# Fitting a helical minibinder to a ClbS/DfsB family protein

This site posed a mixed chemical problem. Aromatic and aliphatic side chains lay among charged groups on the target's helices, beside a proline-rich loop. A binder had to cover greasy surface while leaving the nearby charges either paired or open to water.

The target was a ClbS/DfsB family four-helix bundle protein from Ktedonobacteria, possibly a single domain of it, and the binder had 63 residues. All structures, and the effect of every sequence change, were computed predictions rather than measurements.

Target sequence: MPSEQHFSRQELLAALEQGWKHYLPQVTKLSEEEQMRFAQEQGYPRVQDLLVHIFTWWERSMQRTSWLLSNPPLPPAQDHPLFGKSIDEWNAEAIAHYQHWTQADVEAKFATTLETLESFLKDLPETALDQERIQFWMCVETMDHYEEHRPPNELLPM

Starting binder: SRLAWALRELEGALRAIVDHVEENDLDDPEGRDEYQVLIDDFYGVQMMVEYAAQQAAKERARQ

At the start, the binder's first helix placed R2 against target D144, W5 against E132 and F136, and E9 against R133. Its second helix paired D41 with target R133 and set M47, M48 and Y51 on a patch that included target I87, F136 and W137. Each round mutated the best design so far, called the parent, and only mutations that improved on it were carried forward.

## 1. A13Y

A13Y was predicted to bind worse than the starting design. The alanine, on the first helix, had only grazed target R133. Tyrosine packed against that arginine, but binder E9 lost its salt bridge to it, and binder D41 lost contact with target W67. The large ring may have disturbed a useful charge pair.

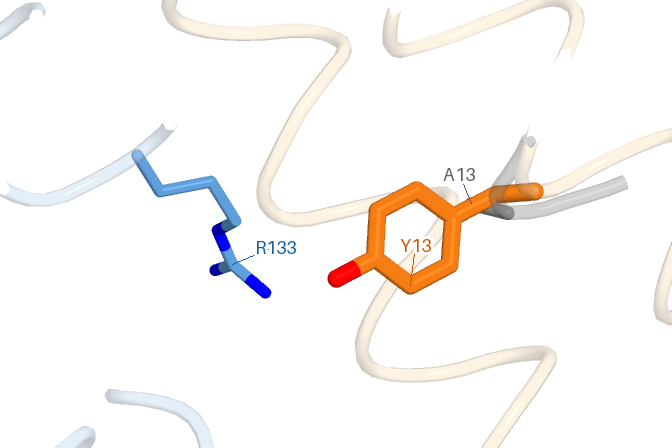
A13Y beside target R133, with the old side chain gray, the new one orange and target residues blue, as in all the close-ups. Here and below, any dashes link polar atoms that lie close in one sampled model; the description keeps to bonds found in a majority of the models.

## 2. Q55K

Q55K left predicted binding about the same, so the parent stayed. On the second helix, a glutamine that brushed target E148 became a lysine resting against target D144. A positive charge looks suited to this acidic edge, but no salt bridge appeared, and binder D41 again lost target W67.

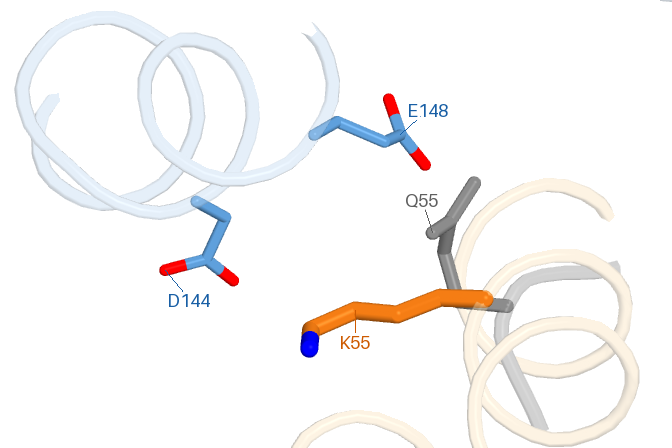
Q55K with target D144 and E148.

## 3. D33E

With D33E, the design was predicted to bind better and became the new parent. The mutation lengthened a second-helix side chain by one methylene and kept its charge, yet neither version made a steady target contact. Far away, binder W5 exchanged target S3, E4 and Q135 for P2 and R133. The local contacts did not explain the gain.

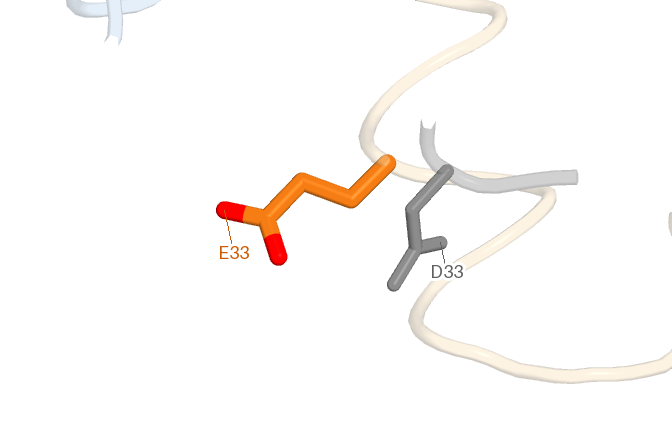
D33E, with no target residue near enough to be drawn.

## 4. Y43Q+E50D

Predicted binding was far worse after Y43Q+E50D. On the second helix, Y43 had rested on target G84, whereas glutamine found no steady partner. Binder E50 had packed against target S86 and I87 and hydrogen-bonded to the I87 backbone; the shorter aspartate kept only the I87 packing. Binder W5 also changed partners. Either mutation, or both, could have caused the drop.

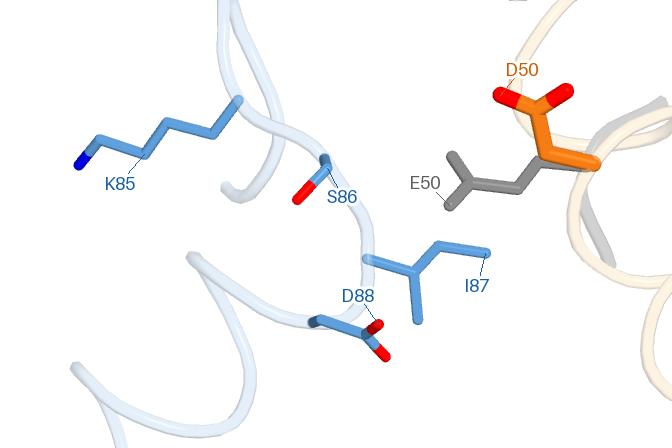
E50D with target K85, S86, I87 and D88.

## 5. D41Y

D41Y was predicted to bind far worse. Midway along the second helix, the aspartate had touched target W67 and formed a salt bridge with R133. Tyrosine reached target L68, P73 and R133 and made a backbone hydrogen bond to the arginine, but the binder shifted. The new packing apparently could not compensate for replacing a compact charge partner with a bulky neutral ring.

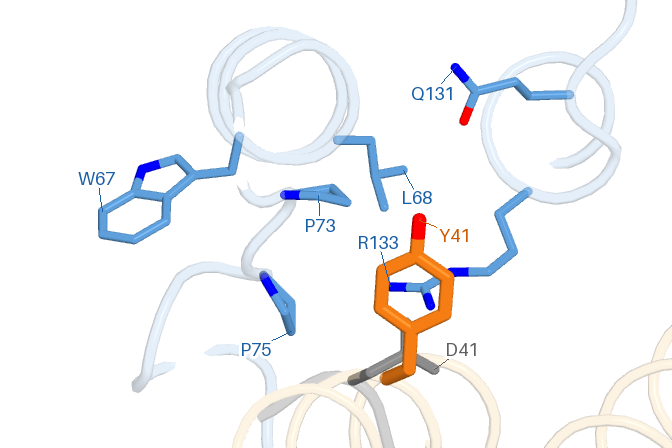
D41Y among target residues including W67, L68, P73 and R133.

## 6. W5Q+K58Y

The pair W5Q+K58Y made predicted binding far worse. In the parent, W5 on the first helix lay against target M1, P2, E132, R133 and F136 and hydrogen-bonded to E132, while K58 on the second only skimmed E148. The mutant could not be placed reliably, so its contacts were unknown. Losing the broad indole ring was a plausible cause, though this round did not separate the mutations.

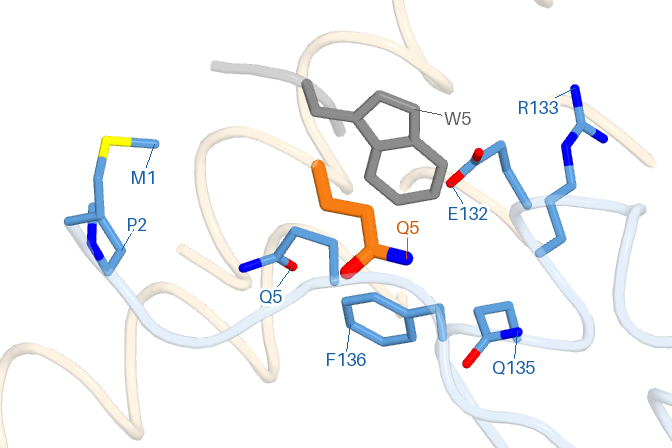
W5Q with target residues including M1, P2, E132, R133 and F136.

## 7. Y43K

The Y43K variant was predicted to bind worse. Tyrosine's contact with target G84 gave way to a lysine contact with neighbouring F83. A flat ring can lie closely over a glycine backbone, and it may have suited this loop better than a flexible, charged chain.

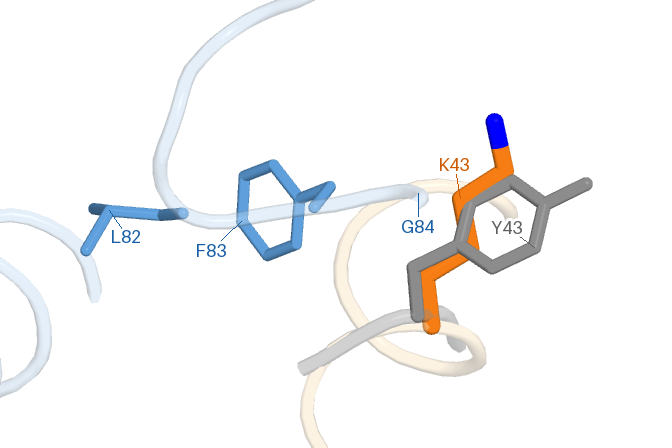
Y43K beside target L82, F83 and G84.

## 8. E9L+M47V

Together, E9L+M47V gave far worse predicted binding. Leucine removed binder E9's like-charge encounter with target E132, but also its salt bridge to R133. On the second helix, M47 had spanned target I87 and W137, while the shorter valine reached only W137. Binder W5 rearranged as well. Lost charge pairing and lost reach were both reasonable explanations.

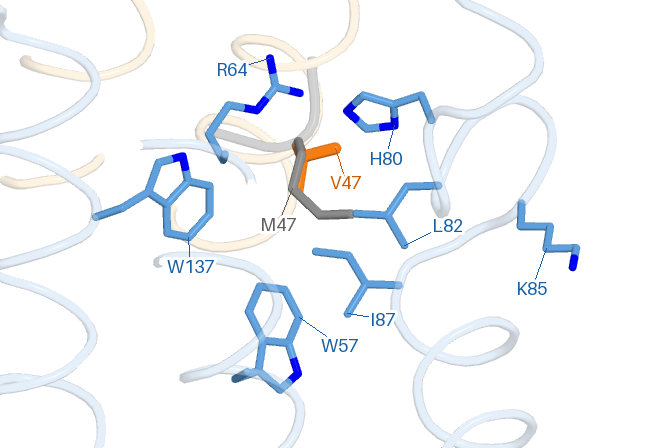
M47V with target residues including W57, I87 and W137.

## 9. E50I+Q55Y

E50I+Q55Y was predicted to bind far worse than the parent. Isoleucine still touched target I87, but lost S86 and could not replace glutamate's hydrogen bond to the I87 backbone. Binder Y55 found no steady partner where glutamine had brushed target D144 and E148, and the whole binder moved. As in round 4, the missing hydrogen bond was a suspect, with a second mutation clouding the case.

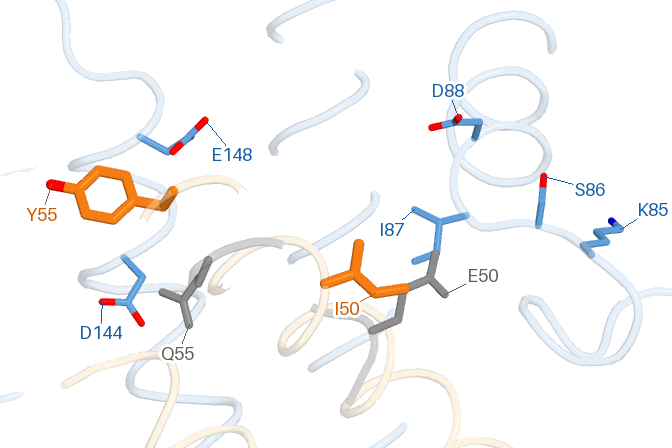
E50I+Q55Y with target residues including S86, I87, D144 and E148.

## 10. D41G+E50D

For D41G+E50D, binding was predicted to be far worse. No dependable bound arrangement emerged. Glycine removed the carboxylate that had paired with target R133 and tends to destabilize helices, while aspartate shortened the side chain that had reached the backbone of target I87. Both changes may have contributed.

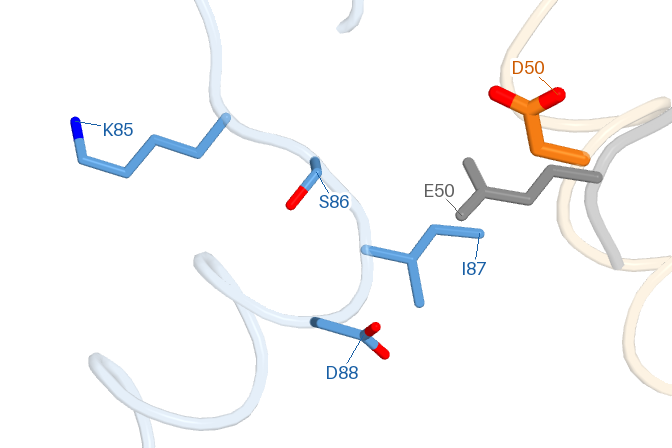
E50D beside target K85, S86, I87 and D88.

## 11. Q46A+Q54R

Q46A+Q54R was predicted to bind better, and both mutations joined D33E in the parent. Late in the second helix, R54 kept glutamine's packing against target I87 and added a salt bridge to D88. Binder position 46 had no steady contact before or after, although alanine generally favors a helix. Either effect could have helped.

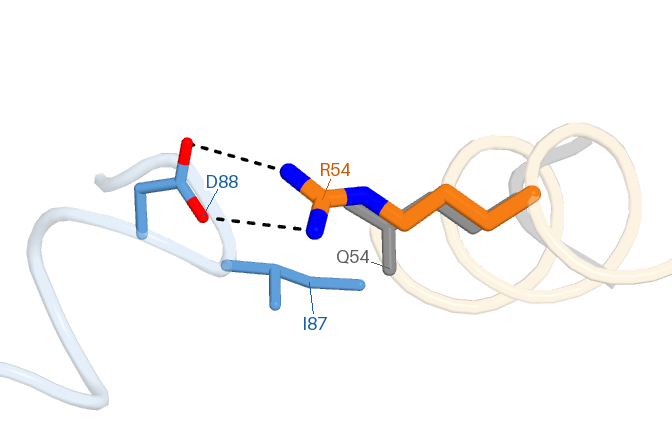
Q54R with target I87 and D88.

## 12. W5N+V37L

Against the new parent, W5N+V37L was predicted to bind far worse. Asparagine hydrogen-bonded to target E4 and touched E132, but gave up tryptophan's contacts with P2, R133 and F136. On the second helix, leucine met target P75 where valine had met W67 and P73. The shrunken footprint at position 5 may have mattered, but V37L could not be excluded.

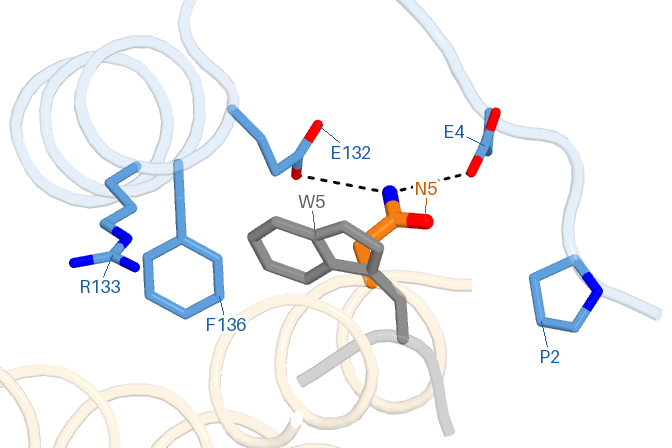
W5N with target P2, E4, E132, R133 and F136.

## 13. V45A

V45A gave a design predicted to bind worse. The second-helix valine had packed against target R133, which alanine hardly reached. Binder D41 gained a backbone hydrogen bond to that arginine but lost target W67. In this parent, thinner packing around those two target residues may have been the cost.

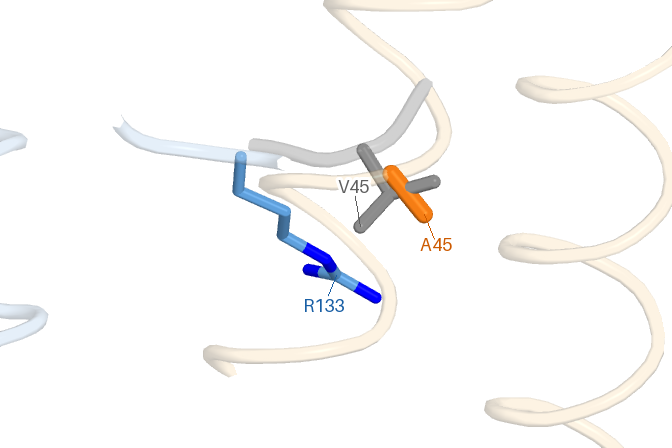
V45A beside target R133.

## 14. D40Q+Q55H

Predicted binding was essentially unchanged by D40Q+Q55H, and neither mutation was kept. On the second helix, glutamine retained aspartate's contact with target P76 and added W67. Histidine settled against target D144, which Q55 had only brushed, while binder V45 lost target R133. These changes may have offset one another or simply mattered little.

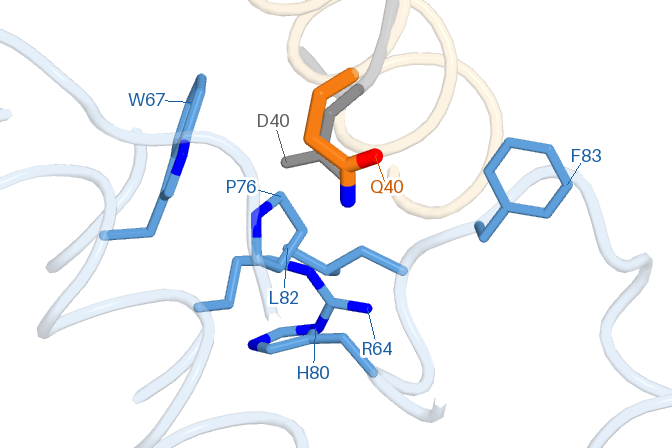
D40Q with target residues including R64, W67 and P76.

## 15. W5Y

W5Y alone was predicted to bind far worse. Tyrosine kept contact with target E132 and F136 and hydrogen-bonded to the R133 backbone. However, it lost tryptophan's packing against P2 and R133 and the hydrogen bond to E132, and binder D40 left target P76. This single mutation suggested that aromatic character was insufficient: the indole's size and the placement of its NH probably counted.

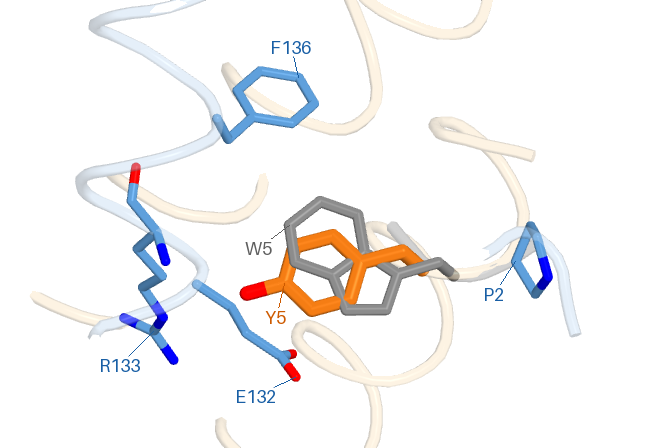
W5Y with target P2, E132, R133 and F136.

## 16. M48I+Y51Q

M48I+Y51Q led to far worse predicted binding. In the parent's second helix, M48 lay against target R133, F136 and W137, while Y51 touched W57, I87, F136 and V140 and hydrogen-bonded to E148. The mutant had no trustworthy placement. A branched isoleucine and a smaller, polar glutamine probably fitted this hydrophobic patch poorly, though their separate effects were unknown.

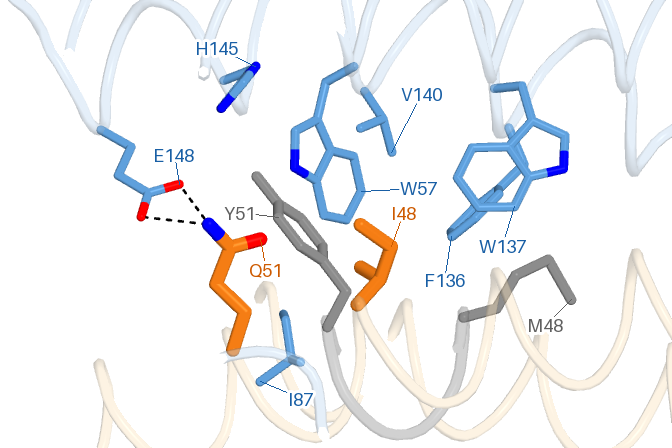
M48I+Y51Q with target residues including W57, I87, F136, W137, V140 and E148.

## 17. D40A+V45A

D40A+V45A was predicted to bind better and became the parent. Binder A40 kept target P76 and added W67, while A45 again scarcely reached R133. Binder Q36 and V37 gained target P75 and L74, respectively, and binder D41 traded its W67 contact for a backbone hydrogen bond to R133.

Because V45A alone had hurt the same parent, the benefit pointed to D40A, at least alongside A45. A small, uncharged side chain may have let the helix settle against the proline-rich loop.

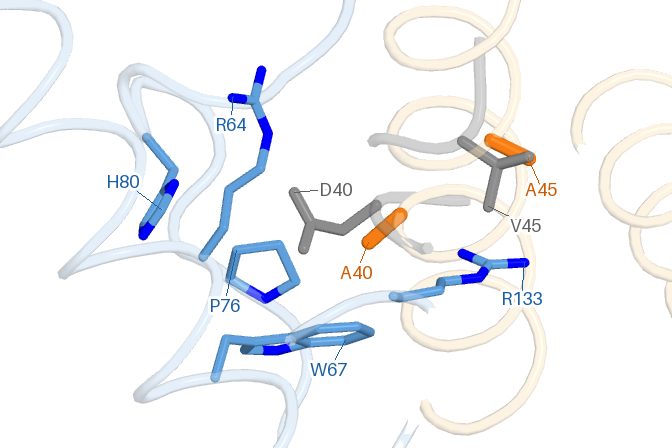
D40A+V45A with target R64, W67, P76, H80 and R133.

## 18. R54Q+A57E

R54Q+A57E was predicted to bind about as well as the parent, which was retained. Returning to glutamine removed the salt bridge to target D88 and loosened contact with I87. Binder position 57, further along the second helix, had no steady partner in either form. Elsewhere, binder Q55 gained a hydrogen bond to target E148, and binder Y51 lost I87. The D88 salt bridge therefore seemed dispensable in this combination.

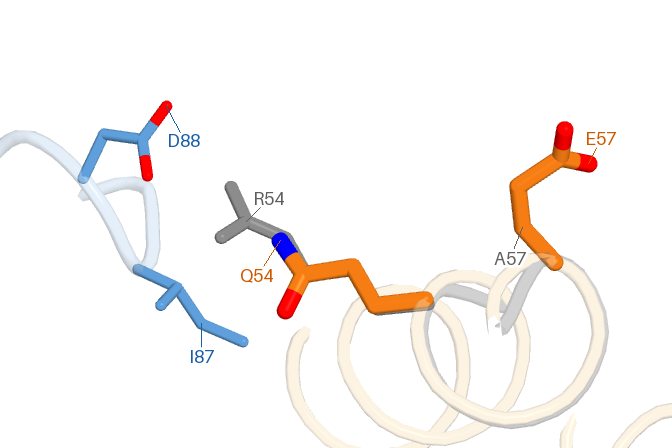
R54Q+A57E with target I87 and D88.

## The final design and what this target wants

The best design came from round 17 and carried D33E+D40A+V45A+Q46A+Q54R. It was predicted to bind far better than the start, with a confidently modelled interface.

Final binder: SRLAWALRELEGALRAIVDHVEENDLDDPEGREEYQVLIADFYGAAMMVEYAARQAAKERARQ

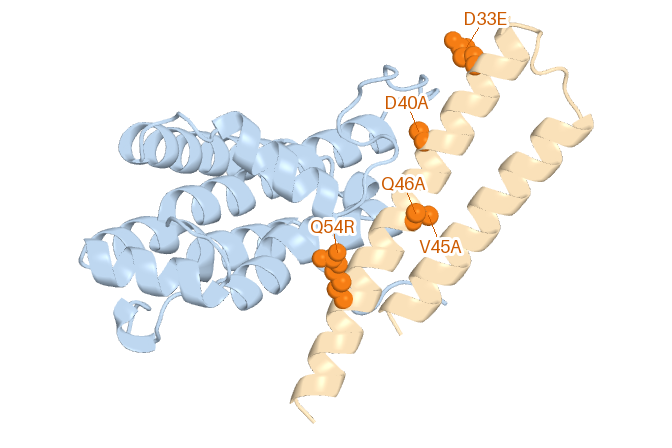
The final complex, with the target pale blue, the binder pale orange and side chains that differ from the start as orange spheres.

The predictions favored two hydrophobic anchors on the binder. One was tryptophan at position 5, against target P2, E132, R133 and F136. The other combined flexible M47 and M48 with aromatic Y51 over target W57, I87, F136 and W137, though its support came from paired mutations.

Around these anchors, the favored designs kept acidic E9 and D41 beside target R133, a glutamate at position 50 long enough to reach the target's I87 backbone, and Y43 over target G84. Alanine at position 40, together with A45, suited target W67 and P76. Glutamate was preferred at binder position 33 for unclear reasons, although it touched target P75 in the final model. Binder positions 54 and 55 appeared more tolerant.

The predictions argued against replacing binder W5, even with tyrosine, putting bulky rings at positions 13 or 41 beside target R133, or shortening the side chains that reached the central patch. An added contact seldom helped when it displaced an existing one.